# Shaping a minibinder against a bacterial DUF35 protein

This site on a bacterial DUF35 domain-containing protein mixes two kinds of chemistry. Aromatic and aliphatic side chains form greasy patches across its strands and loops, with charged arginines beside them. A binder has to cover those patches without burying a charge that has no partner.

Target sequence: MTEETPRKRMPVLPGLVHEAGGPDEKPYLIGSKCKICGRVSFPKAYVCSVCMNEDSMEEIPLSTKGTIDTFTVVKVAPLGFKAPYIQGFVNLPEGPRIFTLFTGCDPLNHNLKDGAEVELVVEKVREDENGNDLVGYKFRPTGK

Starting minibinder, 74 residues: NDEFSAAERAEFVAELKILLRSFARDNGITLSESDFDEMAEELQKMFSSSGGKIDPHEMRAAMMKSIIKYARRR

Here is the predicted structure of the unmutated complex.
Amino acid sequence: MTEETPRKRMPVLPGLVHEAGGPDEKPYLIGSKCKICGRVSFPKAYVCSVCMNEDSMEEIPLSTKGTIDTFTVVKVAPLGFKAPYIQGFVNLPEGPRIFTLFTGCDPLNHNLKDGAEVELVVEKVREDENGNDLVGYKFRPTGK
Amino acid sequence: NDEFSAAERAEFVAELKILLRSFARDNGITLSESDFDEMAEELQKMFSSSGGKIDPHEMRAAMMKSIIKYARRR
């Protein structure tokens, strides 16, 4: 009897996303907050860039909704990138400006606007060499 | 079979420089335009050699590493 290596769902980069543990739990981005000055960062920082303190950083969950700060349609990319795609920044209520891809709309026929509401999604972005799903975060318009 | 022409490469490099300037500014780091030119060329080569194994999170991480590297040279 040969054991199979089951296909795994793995983060593309560790420490960015907390995945949902069940249907009633939502995934969230993992940020950090300085207990001294309150600055919130993503990805999480181990040193507060304002206080320069290594012991003040606290891991926190970030809001799953934000607003588009800016975006660009990338029509030309190196081999292996899936162009066209939409990339840009999302402002979260806690303060961080998150670099992301935007999904849930057609890159060449969309109605995204600065300030539009978006929500976090966590989905497969590629496969590794063993066929495992590498999972990352994106944001999609909520329609509001 | 060349899917990434010189013109297409230049367009991608220009987009990388836009992002690099934004990340440097967000972090209070001042670099020259020639620094950004060098950084964007290095990153483009790295992304092209990855075979599509780099995504936005990894792209951001690579750009920040490059910014820190160039900031230390000053």
């Amino acid at each position: 009897m040969t054991e199979e290596t089951p296909r795994k769902r793995m983060p593309v980069l560790p420490g960015l996303v907390h995945e949902a543990g069940g249907p009633d739990e939502k995934p969230y981005l993992i940020g950090s907050k300085c207990k001294i000055c309150g600055r919130v960062s993503f990805p999480k920082a181990y040193v507060c860039s304002v206080c320069m303190n290594e012991d003040s950083m606290e891991e926190i969950p970030l809001s799953t909704k934000g607003t588009i700060d800016t975006f660009t349609v990338v029509k030309v990319a190196p081999l292996g990138f899936k162009a066209p795609y939409i990339q840009g920044f999302v402002n979260l209520p806690e303060g961080p400006r998150i670099f992301t891809l935007f999904t849930g709309c057609d890159p060449l026929n969309h109605n995204l606007k600065d300030g539009a509401e978006v929500e976090l999604v966590v989905e497969k972005v590629r496969e590794d060499e063993n066929g495992n799903d590498l999972v990352g975060y994106k944001f999609r318009p909520t329609g509001k | 079979n060349d899917e990434f022409s010189a013109a297409e490469r230049a367009e991608f490099v220009a987009e990388l420089k836009i992002l690099l300037r934004s990340f440097a500014r967000d972090n209070g780091i001042t670099l020259s335009e020639s620094d950004f030119d060098e950084m964007a060329e290095e990153l483009q080569k790295m992304f092209s050699s990855s075979g599509g194994k780099i995504d936005p999170h990894e792209m951001r991480a690579a750009m920040m590493k490059s910014i820190i590297k160039y900031a230390r040279r000053r």

All structures and outcomes here are computed predictions, and none comes from a binding experiment. Each variant is built on the best design so far and compared with it.

## 1. What do Phe12 to Glu and Asp55 to His do together?

Result: The variant is expected to be a weaker binder and is set aside. In the starting design, Phe12 on the first helix rests against the target's Ala77 and Pro78, while loop residue Asp55 touches target Val12 and forms a salt bridge with Arg126. The variant has no reliable pose. Either a charge on a nonpolar patch or the loss of an ion pair could be responsible.

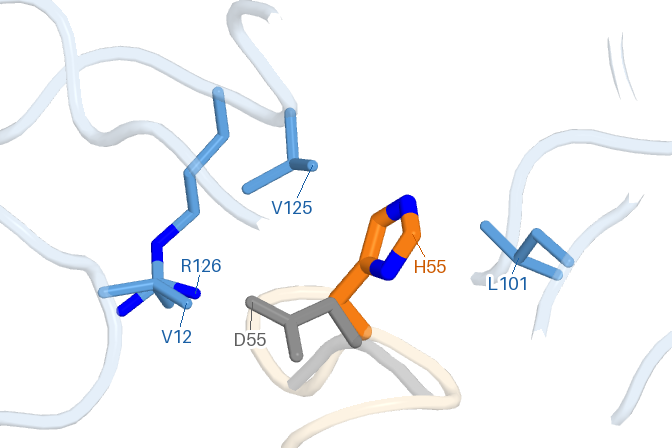
Asp55 to His near target Val12, Leu101, Val125 and Arg126, with the old side chain gray, the new one orange and target residues blue. Throughout, dashed lines are the polar contacts of just the one model drawn; the text counts only contacts that most of the models share.

## 2. How does Glu3 to Leu fare?

Result: It underperforms in silico by a wide margin and is dropped. Glu3, in the binder's opening loop, lies against the target's Leu79. Leucine looks like a natural partner, yet the variant cannot be placed confidently, and the original contact does not explain the loss.

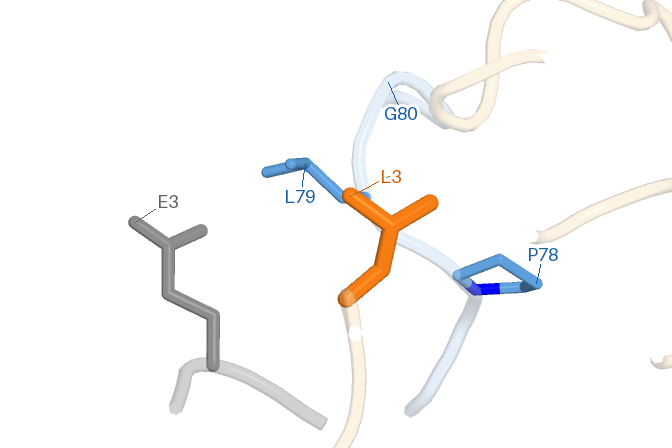
Glu3 to Leu, overlaid on the earlier pose, beside target Pro78, Leu79 and Gly80.

## 3. What happens with Arg60 to Phe?

Result: Predicted binding is weaker, so arginine stays. From the third helix, Arg60 packs against the target's Pro43 and Phe99. The phenylalanine variant's pose is uncertain, but a rigid ring may be a poor substitute for a flexible chain whose charged tip can reach water.

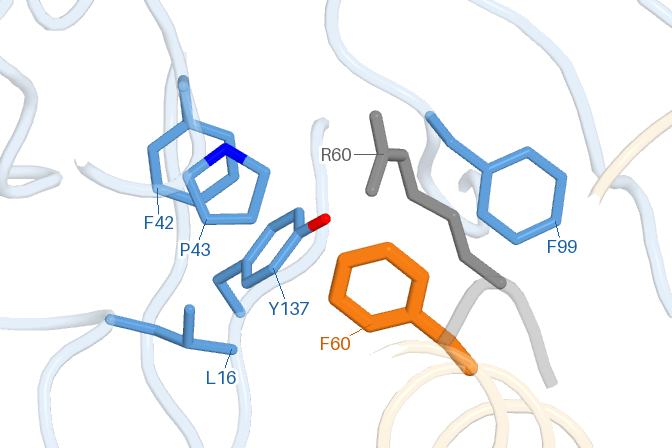
Arg60 to Phe among target Leu16, Phe42, Pro43, Phe99 and Tyr137.

## 4. What is the effect of Phe12 to Leu?

Result: This variant underperforms in silico and is not kept. Leucine preserves the nonpolar character facing the target's Ala77 and Pro78, but no dependable pose emerges. Aromatic rings often stack well on proline, and that flat face may be what is missing.

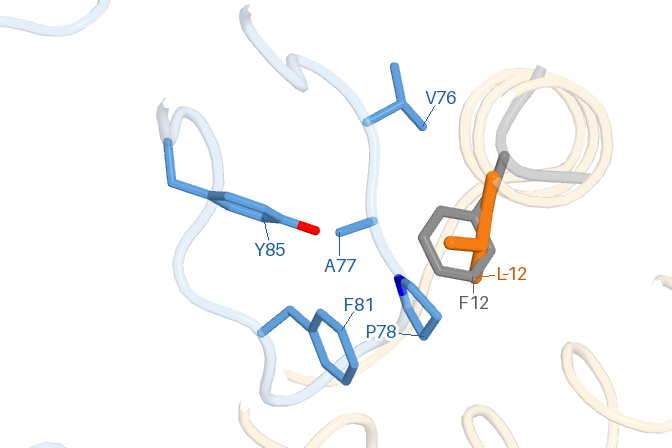
Phe12 to Leu, overlaid on the earlier pose, near target Val76, Ala77, Pro78, Phe81 and Tyr85.

## 5. What does Leu19 to Asp change?

Result: A much weaker binder is expected, and the mutation is discarded. Leu19, on the first helix, meets the target's Phe89 and Phe99. The new arrangement is unresolved, but pulling a carboxylate out of water to face those rings would probably be costly.

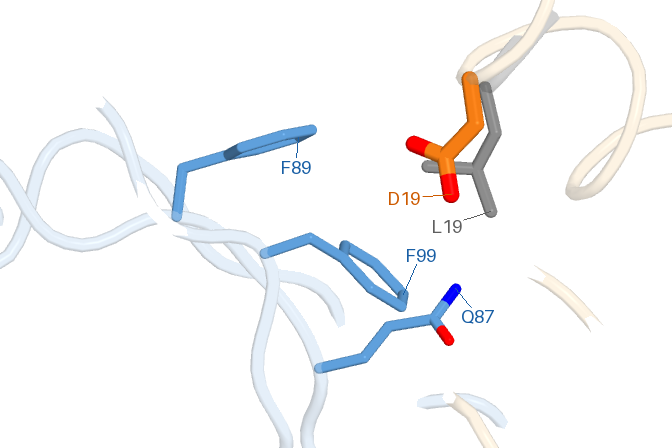
Leu19 to Asp, overlaid on the earlier pose, facing target Gln87, Phe89 and Phe99.

## 6. How does Arg60 to Met compare?

Result: Methionine underperforms arginine in silico and is rejected, with no trustworthy pose. It offers a flexible chain for the target's Pro43 and Phe99, so flexibility alone seems insufficient. Arginine's reach or its charged end may matter too.

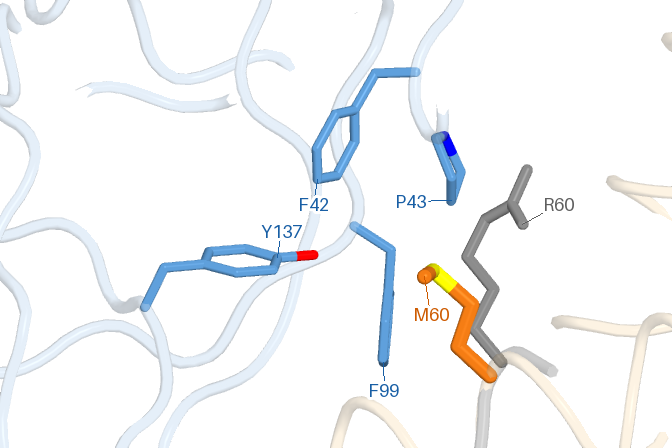
Arg60 to Met near target Phe42, Pro43, Phe99 and Tyr137.

## 7. What follows from Lys53 to Arg?

Result: The two designs perform about equally in silico, and lysine stays. This loop residue hydrogen-bonds to the target's Arg126 through its backbone both before and after the mutation, which may explain why the side chain matters little. Elsewhere, binder Arg25 comes close to the like-charged target Arg97.

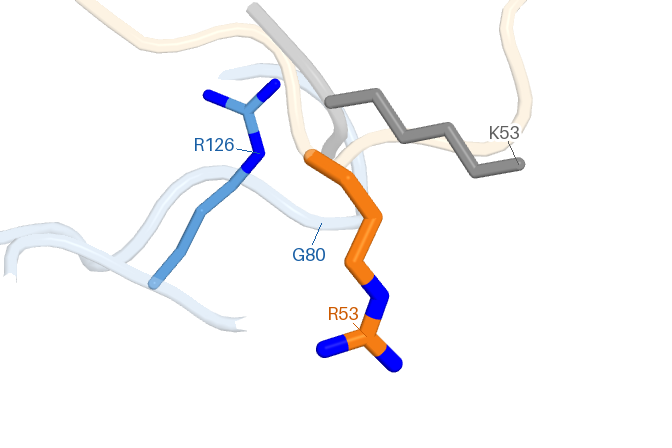
Lys53 to Arg beside target Gly80 and Arg126.

## 8. What about Glu11 to Leu with Gly52 to Glu?

Result: The pair is expected to bind far more weakly and is abandoned. Glu11, on the first helix, contacts the target's Val76, while Gly52 only grazes the target loop from Leu79 to Phe81. Glutamate adds bulk and charge to the binder's loop, and leucine removes a charge from its helix. Without a credible pose or separate variants, neither can be blamed.

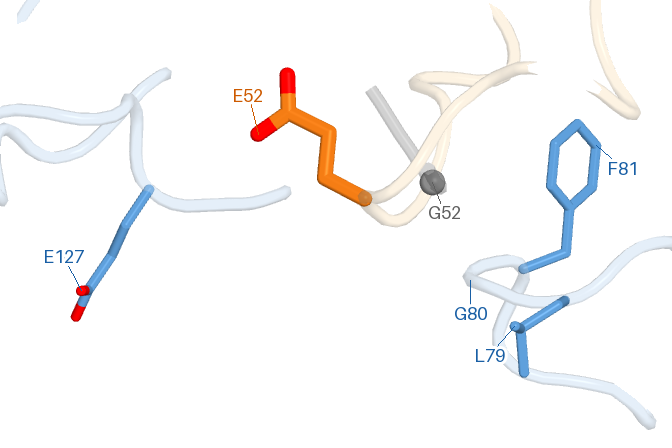
Gly52 to Glu, overlaid on the earlier pose, near target Leu79, Gly80, Phe81 and Glu127.

## 9. How do Glu3 to Phe and Glu11 to Phe combine?

Result: Together they underperform heavily in silico, so both glutamates remain. Their original partners, target Leu79 and Val76, are nonpolar, yet the aromatic variant finds no convincing pose. Variants 2 and 8 also made these positions greasier, which hints that they prefer polar residues, though Glu11 is never changed alone.

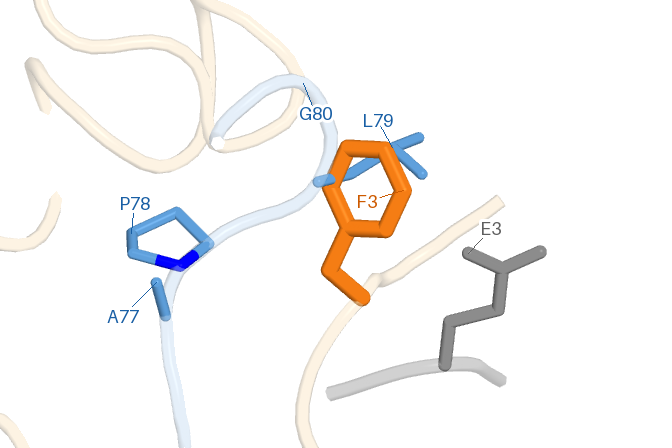
Glu3 to Phe, overlaid on the earlier pose, beside target Ala77, Pro78, Leu79 and Gly80.

## 10. Where does Arg60 to Trp lead?

Result: Once more a weaker binder is expected, and the mutation is left out. How tryptophan would sit against the target's Pro43 and Phe99 is unclear. Phenylalanine, methionine and tryptophan differ in shape but all lack arginine's positive charge, a plausible common cause.

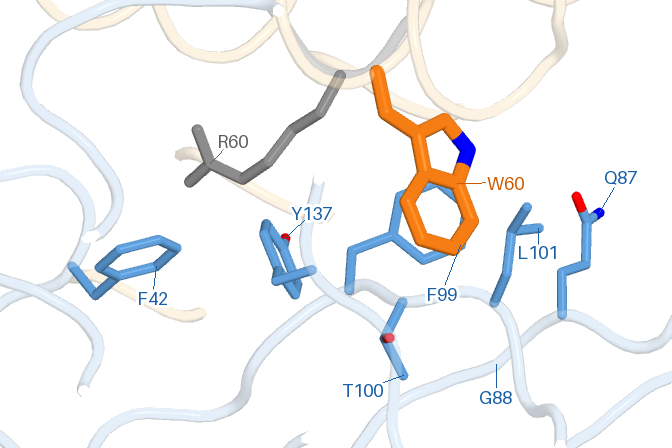
Arg60 to Trp near target Phe42, Gln87, Phe99, Leu101 and Tyr137.

## 11. What does Phe12 to Met do?

Result: It underperforms in silico, and phenylalanine is retained. Methionine could in principle mold itself around the target's Ala77 and Pro78, but the pose is again unreliable. Taken with leucine, this suggests that the patch favors a ring.

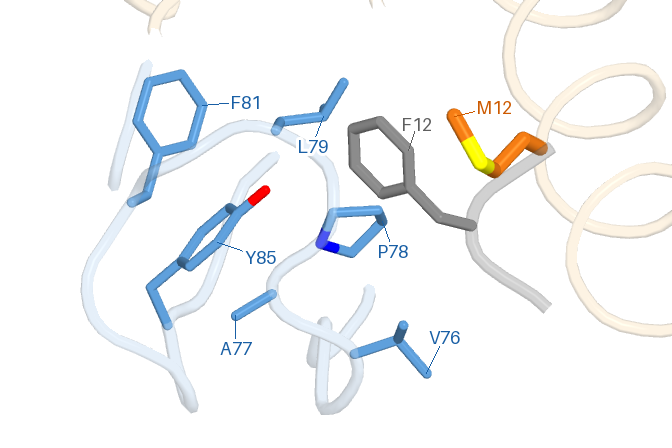
Phe12 to Met near target Val76, Ala77, Pro78, Leu79, Phe81 and Tyr85.

## 12. What comes of Gly52 to Lys with Lys53 to Ala?

Result: The variant is expected to be a stronger binder and becomes the best design so far. Where glycine brushed the target's loop, Lys52 packs against target Arg126 despite their like charges. Ala53 keeps the backbone hydrogen bond to Arg126 and adds one to the backbone of target Gly80. Binder Arg25 again approaches target Arg97. A better-seated loop may explain the gain, but the credit belongs to the pair.

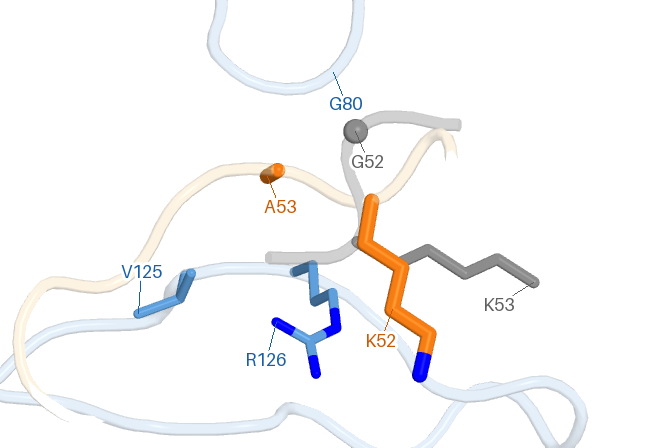
Lys53 to Ala and Gly52 to Lys, with the old binder overlaid on the new pose, near target Gly80, Val125 and Arg126.

## 13. How does His57 to Tyr perform?

Result: Tyrosine outperforms histidine in silico and is carried forward. In the preceding design, His57 on the third helix touches the target's Leu13, Leu16 and Tyr137. Tyr57 packs against Val12, Leu101, Val125 and Tyr137, and hydrogen-bonds to the backbones of Leu101 and Tyr137. A larger ring with a polar tip seems to suit this nonpolar pocket and its available backbone groups.

The pose also shifts. Binder Ala53 gains packing with target Gly80, and Asp55 with Phe81 and Arg126. Binder Phe12 loses contact with target Ala77 and Phe81, and Leu19 with Phe99.

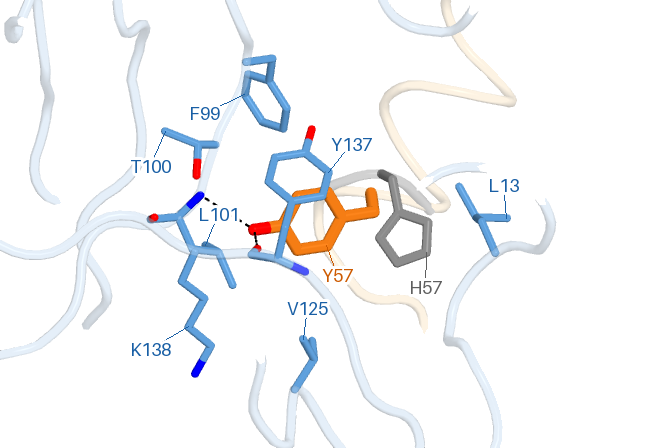
His57 to Tyr among target Leu13, Phe99, Thr100, Leu101, Val125 and Tyr137.

## 14. What do Asp26 to Leu and Ile54 to Trp bring?

Result: Binding is expected to weaken, so neither is adopted. On the first helix, Leu26 merely packs against the target's Arg97, where aspartate made a salt bridge, and binder Ser22 loses its hydrogen bond to that arginine. Trp54, like isoleucine, only skims the target loop around Leu79 and Phe81. Binder Glu11 and Phe12 gain contact with target Val76, and Phe47 with Pro78. The lost polar bonds may outweigh this packing, though the mutations are not tested separately.

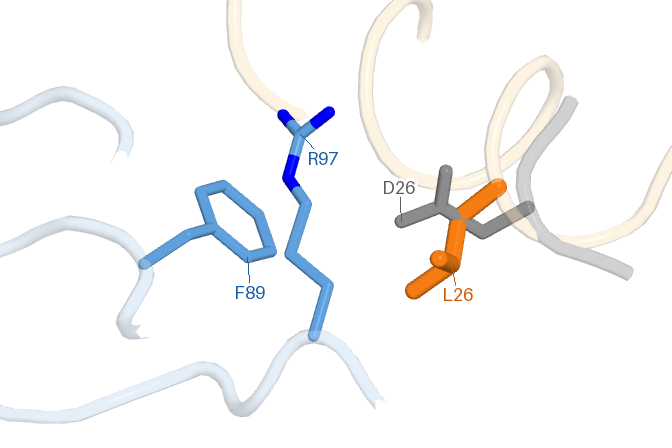
Asp26 to Leu beside target Phe89 and Arg97.

## 15. What happens with Asp2 to Arg and Ala53 to Pro?

Result: Predicted binding is essentially unchanged, and the best design so far stands. Position 2 remains peripheral, trading a glancing contact with target Leu79 for one with Val76. Pro53 rests on target Gly80 as alanine did, so the interface seems to notice little.

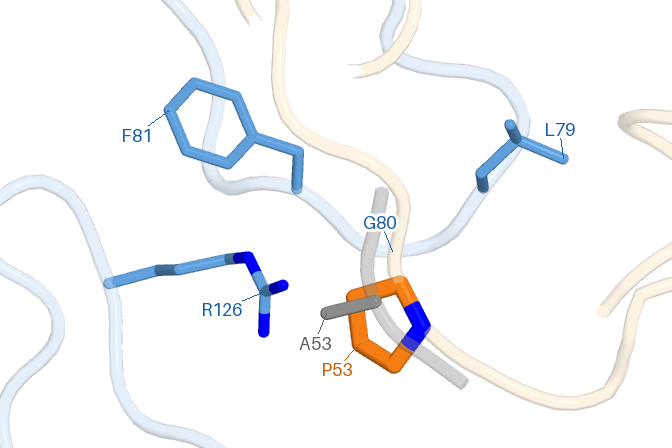
Ala53 to Pro near target Leu79, Gly80, Phe81 and Arg126.

## 16. What is the effect of Asp55 to Ser?

Result: The serine variant outperforms the best design so far in silico and replaces it. Asp55 touched the target's Phe81, Val125 and Arg126, forming a salt bridge with the arginine. Ser55 keeps only the Phe81 contact. Meanwhile, binder Lys52 gains a salt bridge with target Glu129, and binder Glu58 packs against target Val12 and Leu13. A small, neutral side chain may let its neighbors settle, repaying the lost ion pair.

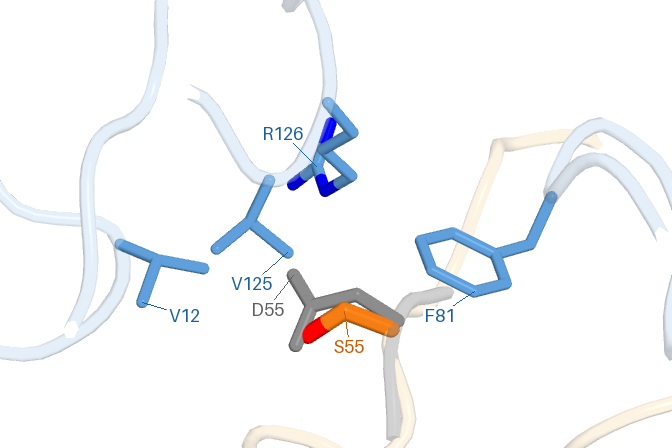
Asp55 to Ser near target Val12, Phe81, Val125 and Arg126.

## What this target wants from a binder

The best design overall is variant 16, which carries Gly52 to Lys, Lys53 to Ala, Asp55 to Ser and His57 to Tyr. It is expected to be a far stronger binder than the starting design, and its interface is predicted with confidence.

Final sequence: NDEFSAAERAEFVAELKILLRSFARDNGITLSESDFDEMAEELQKMFSSSGKAISPYEMRAAMMKSIIKYARRR

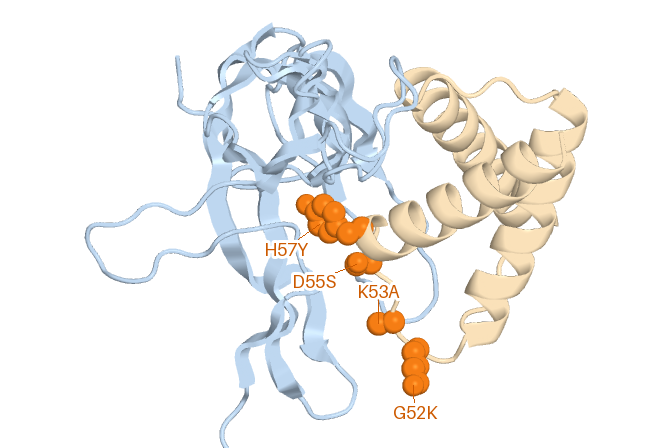
The final complex, with the target pale blue, the binder pale orange and side chains that differ from the start as orange spheres.

The predictions favor a nonpolar center, with an aromatic ring at binder position 12 against target Pro78 and leucine at 19 against Phe89. Tyrosine at 57 combines packing with hydrogen bonds to the target's backbone, and arginine is preferred at 60, beside Pro43 and Phe99. Binder Phe4, Phe23 and Pro56 add packing, though they were never varied.

Around that center, binder Ser22 and Asp26 engage target Arg97, Glu58 pairs with Arg126, and Lys52 reaches Glu129. In the binder's loop, the predictions favor Lys52 together with Ala53, and a small, neutral serine at 55.

They argue against an acid at 19, nonaromatic replacements at 12 and hydrophobic ones at 3 or 60. Making 11 or 26 greasier also looks unhelpful, although that evidence comes only from paired mutations.